A phenylalanine on a loop of the target, an MGMT family protein, lies among alanines and a leucine from nearby helices, forming a nonpolar patch with polar and charged edges. A nanobody is modelled against this site. All structures and outcomes here come from computational prediction and assessment of the interface, not from measurement.

Target sequence: MAKSPFFARIKADVLSIVANIPEGEVVTFRDIGAHLDVMPRHVAYILKMLDAEERAAFPAGRVVASDAAALDVARLPHGVPRQSGPANAPIARK

Starting nanobody: EVQLVESGGGLVQAGGSLRLSCVASGITIGNTFMAWYRQPPGNERDWVATITPYNTFYADSVKGRFTVSRDNAKNTLYLQMNSLEPEDTATYYCWDAQEKIWGQGTLVTVSS

Computed backbone of the complex, before any changes:
Amino acid sequence: MAKSPFFARIKADVLSIVANIPEGEVVTFRDIGAHLDVMPRHVAYILKMLDAEERAAFPAGRVVASDAAALDVARLPHGVPRQSGPANAPIARK
Amino acid sequence: EVQLVESGGGLVQAGGSLRLSCVASGITIGNTFMAWYRQPPGNERDWVATITPYNTFYADSVKGRFTVSRDNAKNTLYLQMNSLEPEDTATYYCWDAQEKIWGQGTLVTVSS
């Protein structure tokens, strides 16, 4: 089943962020969602639905619900632009 | 028709180097995630390395020895394997996340 271009783009961005979480460190679903202007549950859904090959290739287990020591997604070297602002909000989320 | 074709496998002595290629047709590889996997004789297929539009990352067993790269003009994915060990003996496959397809594999044999 083909996925929408918006979903495919958000999935690619989530995976690019996840790929840049160093071993031994974590980030939160909420911070990824804030960076991409999507709900944390959408981030969790994307990571839950990875197939076996994707799960092997991306360290999804480094994304957690909460952790006081979690890294700030904005400070990771993933290269994914922060998505936010009133001008962009309705198109990406609707 | 979408195809991935691996090449460059062969027999090499421990400590040696080998460069694998994966030529893609029917897709453009520069905008997608691609990976190398390997299947040792009699064992399951294991992840080796991933390349994204932004970065690369590797299984712990190959870090510092293997490098994944691609040449978008040639639509080709590469795996440079240095300091090879007998446990690197396997059939190596490339994989494309966009179409979720596999190549046919290329055999690497590392002799002790």

Numbering runs sequentially along each chain, not by an antibody scheme. At the start, binder Phe33 in CDR1 and Thr50 and Phe57 in CDR2 surround that phenylalanine, target Phe58. Binder framework residues Tyr37, Trp47 and Trp102, with Trp95 of CDR3, cover target Glu53, Glu54, Ala56 and Ala57. Each mutant is built on the best design so far and compared with it.

## Mutant 1: Y54W

The Y54W mutant is predicted to bind more weakly than the starting design. Binder Tyr54 in CDR2 rests against target Ser16, Gly79 and Val80, whereas the tryptophan version cannot be placed reliably. The larger ring may be hard to accommodate here, and tyrosine stays.

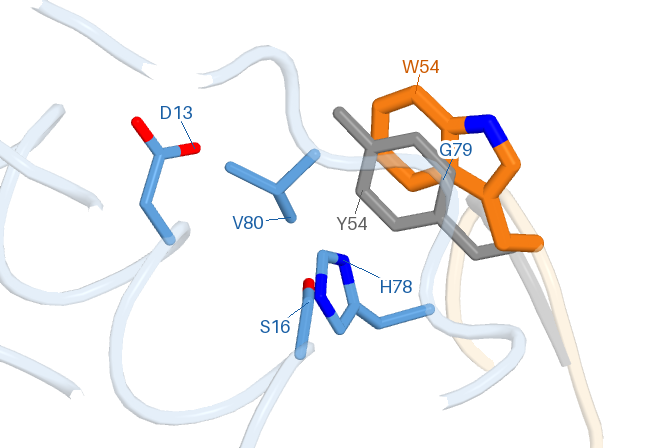
Y54W is overlaid on the earlier pose, with the old side chain gray, the new one orange and target residues, including Ser16, Gly79 and Val80, blue. Throughout, dashed lines are the polar contacts of just the one model drawn; the text goes by what most predictions agree on, which may be fewer bonds.

## Mutant 2: F33D/N55L

F33D/N55L likely disfavors complex formation and is dropped. Binder Phe33 contacts target Ala12, Leu15 and Phe58, while binder Asn55 in CDR2 hydrogen-bonds to target Asn20. The mutant has no dependable pose. Burying a charge in a nonpolar patch is usually costly, but either mutation could be responsible.

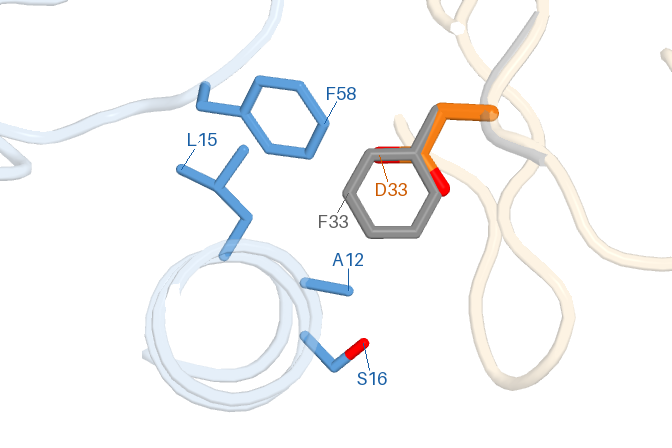
F33D is overlaid on the earlier pose beside target Ala12, Leu15 and Phe58.

## Mutant 3: Y54F/F57M

After Y54F/F57M, predicted affinity is about the same, so the starting design stays. Binder Phe54 meets target His78 and Gly79, giving up Ser16 and Val80. Binder Met57 keeps target Ala19 but trades Ala57 and Phe58 for Pro59. Binder Phe33 adds contact with target Ser16, and binder Thr50 hydrogen-bonds to the target's Ala57 backbone, so gains may offset losses.

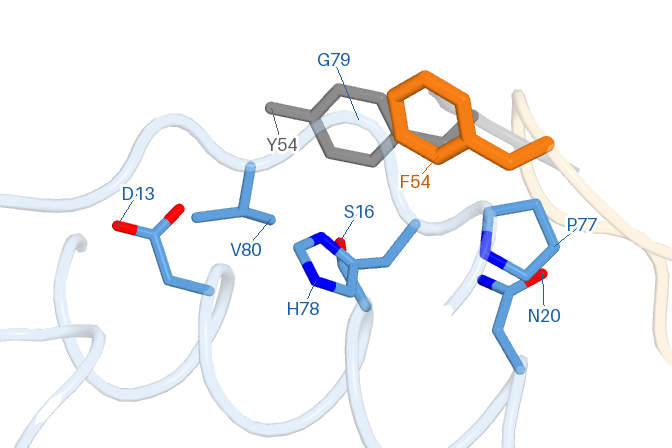
Y54F appears with target Ser16, His78, Gly79 and Val80.

## Mutant 4: N55D

With N55D installed, the nanobody is expected to be an inferior binder, and the mutation is discarded. Aspartate resembles asparagine in shape but is charged and cannot donate a side-chain hydrogen bond. That might upset the pairing with target Asn20, although the new contacts are uncertain.

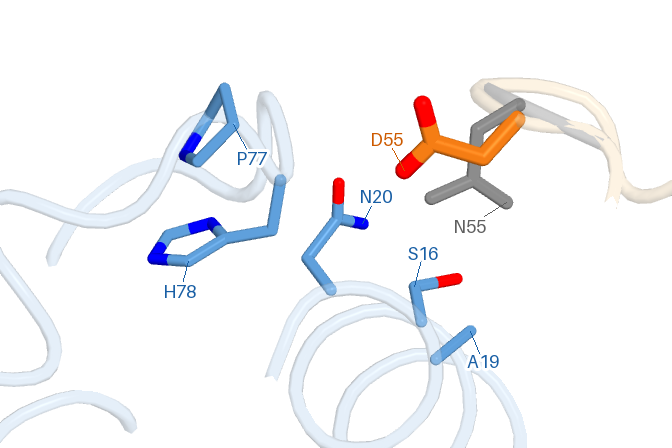
N55D is superimposed on the earlier pose near target Ala19 and Asn20.

## Mutant 5: N55L

N55L alone is expected to weaken binding, so binder Asn55 remains. Leucine cannot reproduce the hydrogen bond to target Asn20, and no convincing bound arrangement emerges. Because N55L is unfavorable by itself, the earlier double mutant says little about F33D.

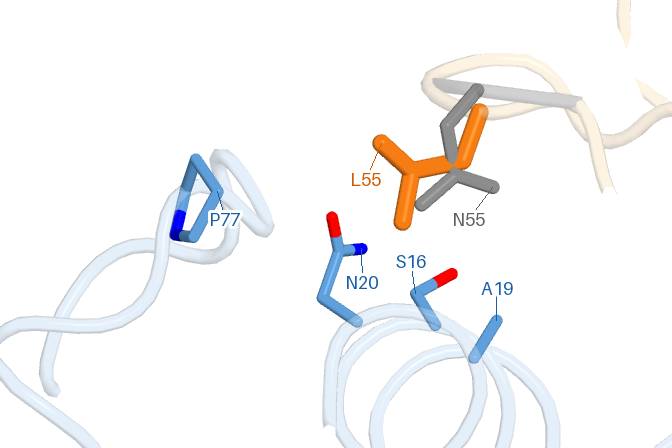
N55L is laid onto the earlier pose near target Ser16, Ala19 and Asn20.

## Mutant 6: F57N

F57N likely favors complex formation and gives the best design so far. Binder Phe57 lay against target Ala19, Ala57 and Phe58, whereas asparagine only grazes target Ala19 and Arg62. These sparser contacts do not explain the gain, though removing the ring may let CDR2 settle differently.

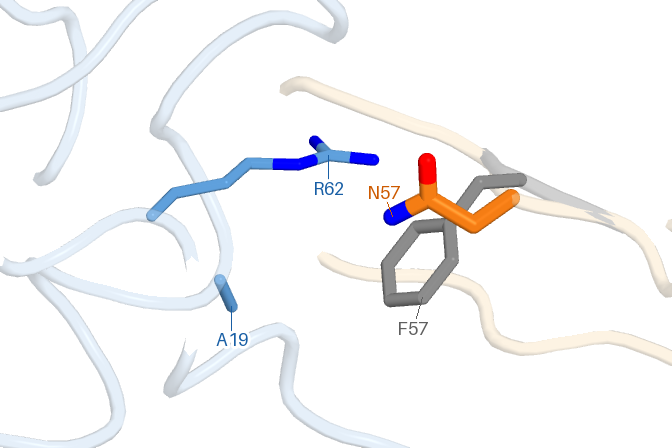
F57N is shown by target Ala19 and Arg62, with the old binder laid onto the new pose.

## Mutant 7: N55H

After N55H, predicted affinity is lower, and the mutation is set aside. In the F57N design, binder Asn55 only brushes target Ala19, Asn20 and Ile21. Histidine yields no trustworthy pose, suggesting that even a lightly engaged position can be a poor home for a ring.

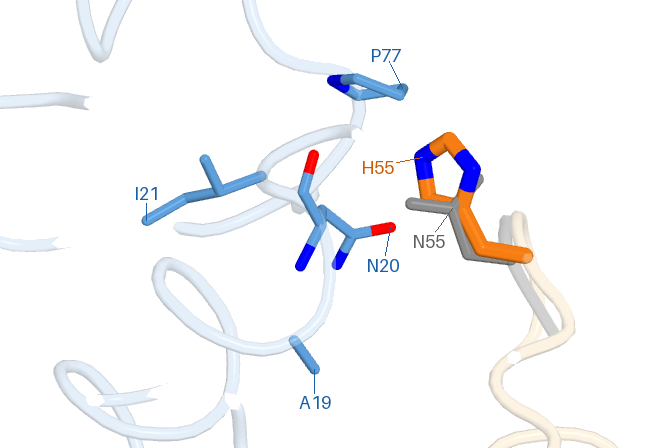
N55H appears beside target Ala19, Asn20 and Ile21.

## Mutant 8: N55E

With N55E installed, the nanobody is predicted to be a far inferior binder, so asparagine stays. Its light contacts with target Ala19, Asn20 and Ile21 give way to an unresolved arrangement. Glutamate adds length and negative charge, which may be unwelcome in the neighborhood of target Glu23.

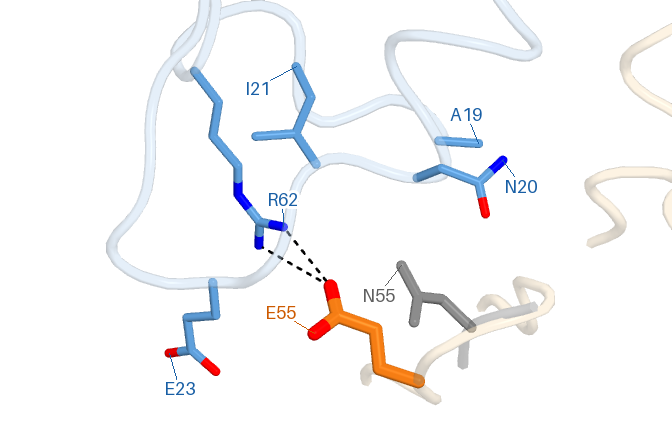
N55E is drawn with target Asn20, Glu23 and Arg62.

## Mutant 9: N55Y

The N55Y mutant is predicted to bind much more weakly than the best design so far and is dropped. Where asparagine skimmed target Ala19, Asn20 and Ile21, tyrosine cannot be positioned with confidence. As with histidine, a bulky ring is a plausible cause.

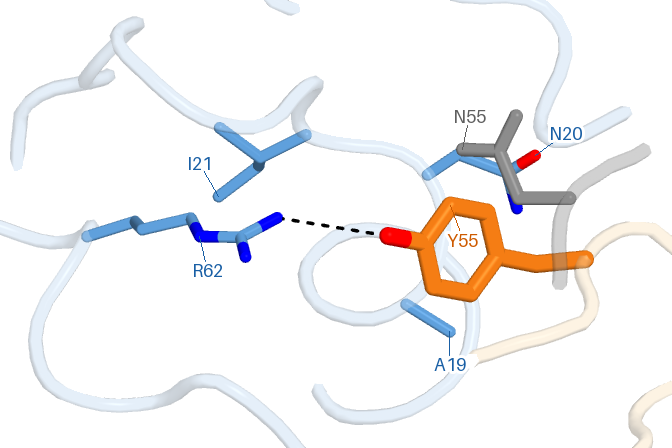
N55Y is shown with target Ala19, Asn20, Ile21 and Arg62.

## Mutant 10: Y54L/N55Q

Y54L/N55Q likely disfavors complex formation, and neither mutation is kept. In the best design so far, binder Tyr54 leans on target Asn20, Pro77 and His78, next to the lightly engaged binder Asn55. Without a credible mutant pose, the effects of losing the ring and lengthening the amide cannot be separated.

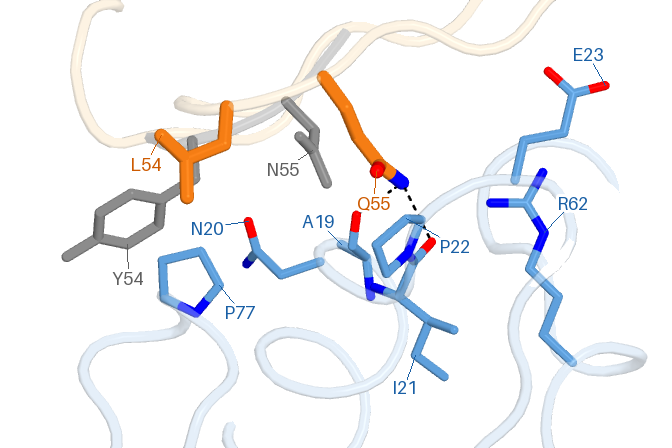
Y54L/N55Q appears near target Ala19, Asn20 and Pro77.

## Mutant 11: N55I

After N55I, computed affinity is essentially unchanged, and the mutation is not carried forward. Isoleucine sits more firmly on target Ala19 and Asn20 than asparagine did, and binder Tyr37 gains contact with target Ala56. A side chain branched close to the backbone may suit this position, though the unfavorable leucine was tested before F57N.

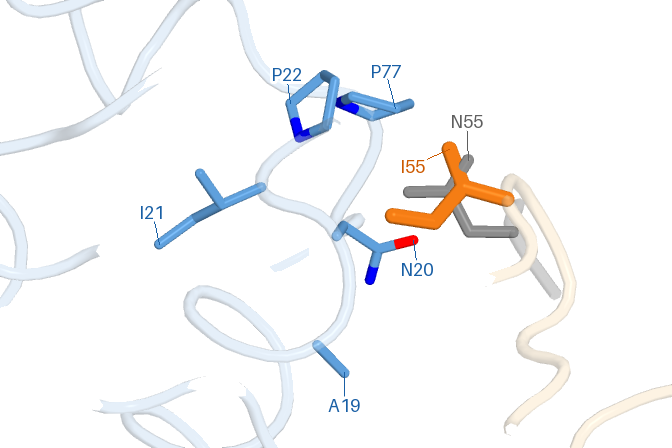
N55I is drawn beside target Ala19, Asn20 and Ile21.

## Mutant 12: N55Y/N57Q

With N55Y/N57Q installed, the nanobody is expected to be a much poorer binder, and both asparagines stay. Each lightly touches the target around Ala19, while their larger replacements have no reliable placement. N55Y alone already carries a large predicted penalty, so the effect of N57Q remains unknown.

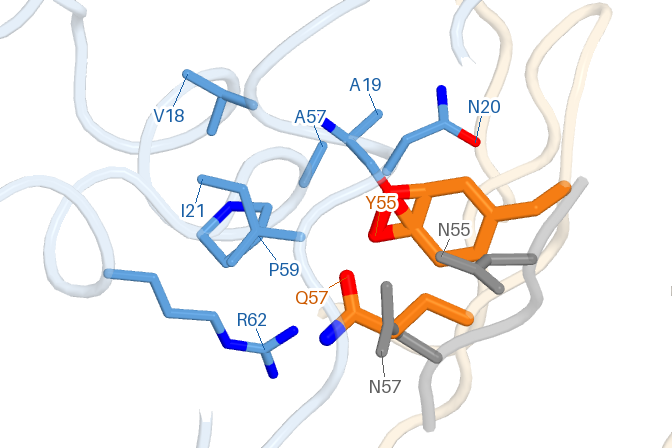
N55Y/N57Q appears with target Ala19, Asn20, Pro59 and Arg62.

## Mutant 13: T52S

The T52S mutant is expected to show far weaker binding and is discarded. Binder Thr52 in CDR2 rests on target Ala19 and hydrogen-bonds to target Asn20. Serine keeps the hydroxyl, yet its pose is uncertain. Threonine's methyl group may both supply packing and hold that hydroxyl in a useful orientation.

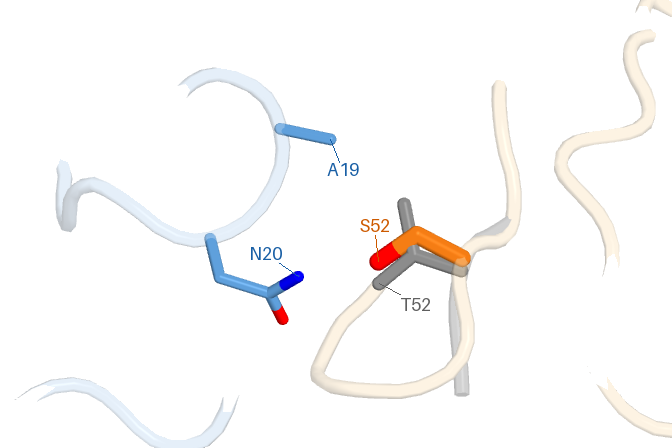
T52S is overlaid on the earlier pose next to target Ala19 and Asn20.

## Mutant 14: F33L/N55T

F33L/N55T likely favors complex formation, and both mutations join F57N in the best design so far. Binder Phe33 had been touching target Ser16 and Phe58; leucine reaches Ala12, Leu15 and Phe58, a wholly nonpolar set. Binder Thr55 replaces glancing contacts with a hydrogen bond to target Asn20 and packing against Asn20 and His78. Binder Trp95 loses contact with target Glu53. Either mutation could account for the gain.

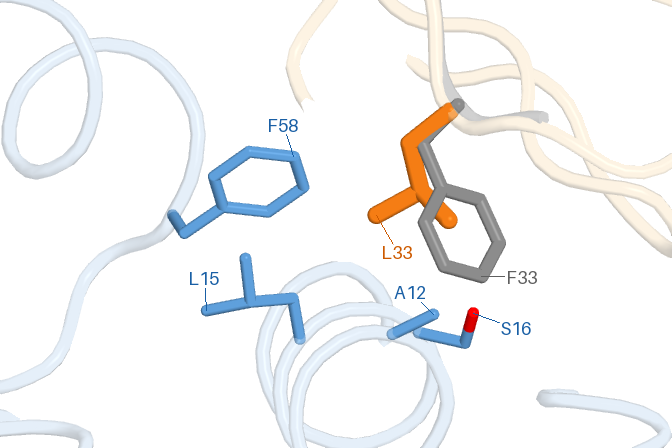
F33L is shown with target Ala12, Leu15, Ser16 and Phe58, the old binder laid onto the new pose.

## Mutant 15: K100N

After K100N, predicted affinity is much lower, so lysine is retained. Binder Lys100 in CDR3 forms salt bridges with target Asp51 and Glu54, despite lying near target Lys11. Neutral asparagine gives no well-defined complex, suggesting that the attraction to the acids outweighs the repulsion between the lysines.

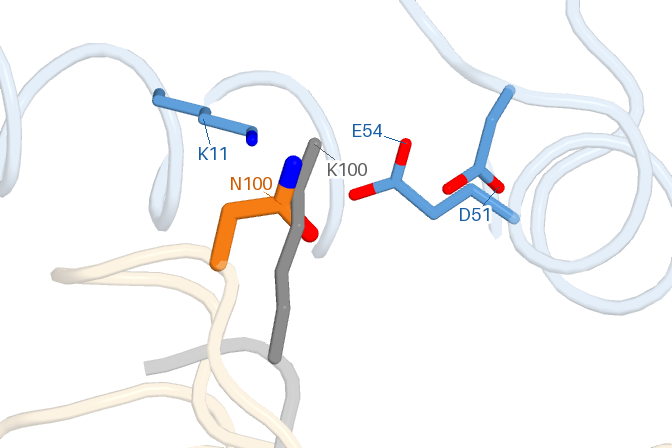
K100N appears among target Lys11, Asp51 and Glu54.

## Mutant 16: Y54S

With Y54S installed, the nanobody is predicted to be a superior binder and becomes the best design so far. Binder Tyr54 had been lying against target Gly79, Val80 and Pro81. Serine instead hydrogen-bonds to target Asn20 and the backbone of Pro77 and His78, and nestles against His78. Its short reach may let the loops approach closely.

Elsewhere, binder Thr50 gains a hydrogen bond to the target's Ala57 backbone, and binder Trp95 regains target Glu53. Binder Thr55 picks up target Ala19 but gives up its Asn20 hydrogen bond and His78 contact, while binder Thr52 leaves target Ser16.

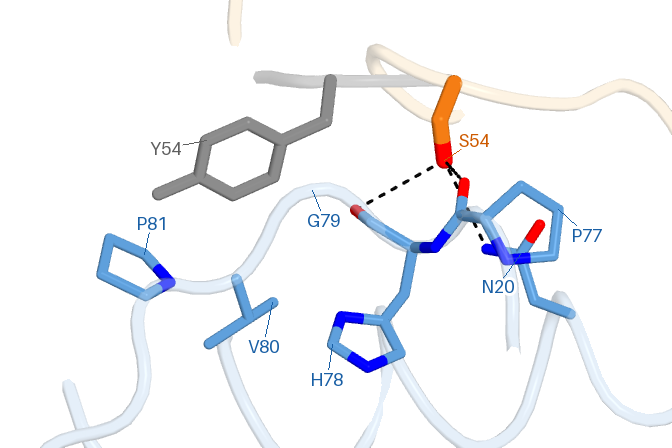
Y54S is drawn with target Asn20 and the stretch from Pro77 to Pro81.

## Mutant 17: Q98F

The Q98F mutant is predicted to bind more weakly than the best design so far and is not kept. Binder Gln98 in CDR3 touches target Ala12, and so does phenylalanine. The ring finds no new partner, but the contacts do not explain the loss.

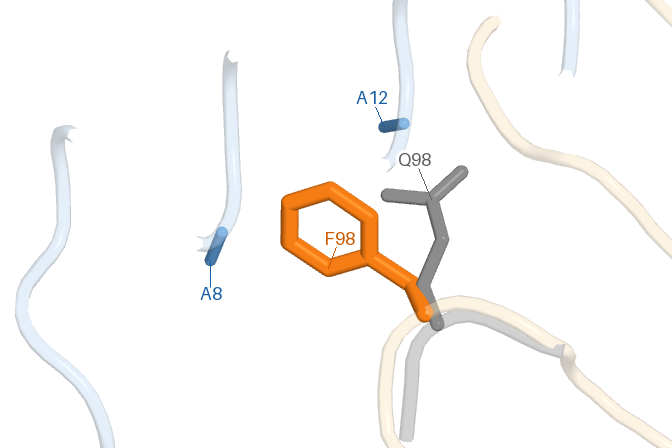
Q98F appears beside target Ala8 and Ala12.

## Mutant 18: T32S/S54Y

T32S/S54Y likely disfavors complex formation strongly and is dropped. Binder position 32 in CDR1 has no consistent target contact before or after. Binder Tyr54 exchanges serine's hydrogen bonds for one to target Asp13 and lies on target Ser16, Gly79, Val80 and Pro81. Binder Thr52 regains target Ser16, but binder Thr50, Thr55 and Ala97 lose their links to target Ala57, Ala19 and Phe58, respectively. Undoing Y54S probably contributes, although T32S may share the cost.

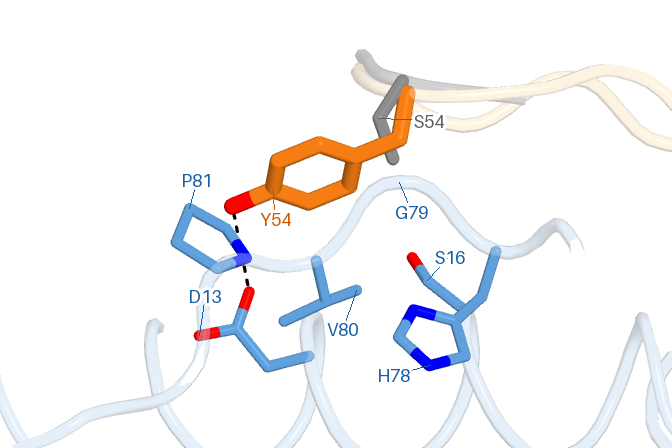
S54Y is shown by target Asp13, Ser16 and His78 to Pro81, with the old binder laid onto the new pose.

## The resulting design

The best design overall carries F33L/Y54S/N55T/F57N and is predicted to bind far better than the start, with a confidently modelled interface.

Final sequence: EVQLVESGGGLVQAGGSLRLSCVASGITIGNTLMAWYRQPPGNERDWVATITPSTTNYADSVKGRFTVSRDNAKNTLYLQMNSLEPEDTATYYCWDAQEKIWGQGTLVTVSS

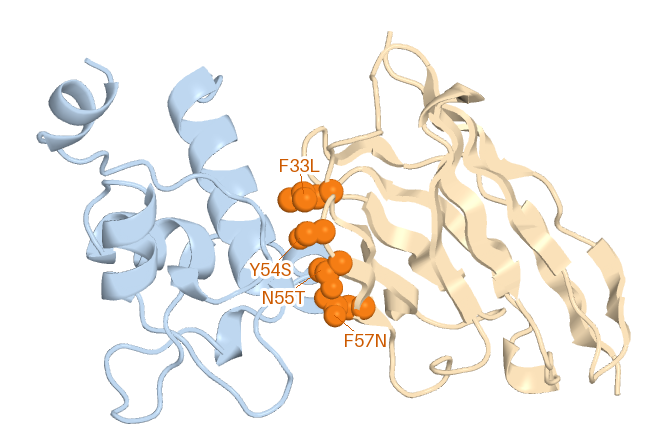
The whole final complex shows the target in pale blue and the binder in pale orange, with the F33L/Y54S/N55T/F57N side chains as orange spheres.

## What this target wants from a binder

The predictions favor a nonpolar side chain at binder position 33 against target Ala12, Leu15 and Phe58, with leucine tested only alongside N55T. Binder Thr50 and Ala97 also meet target Phe58, and the binder's aromatic Tyr37, Trp47, Trp95 and Trp102 cover the helix bearing target Glu53, although none of these was varied.

Around target Ala19, Asn20 and His78, the predictions favor compact, polar CDR2 residues: threonine at 52, serine at 54, threonine at 55 and asparagine at 57, which in the final model hydrogen-bonds to the target's Ala19 backbone. They also favor a positive charge at binder position 100, facing target Asp51 and Glu54. Binder Lys63 adds a salt bridge to target Glu23, which also lies near the like-charged binder Asp60.

The binder changes to avoid, as modelled, are tryptophan or a return to tyrosine at 54, acids, rings or leucine at 55, and phenylalanine at 98. Trimming Thr52 to serine or replacing Lys100 with asparagine is predicted to be especially costly.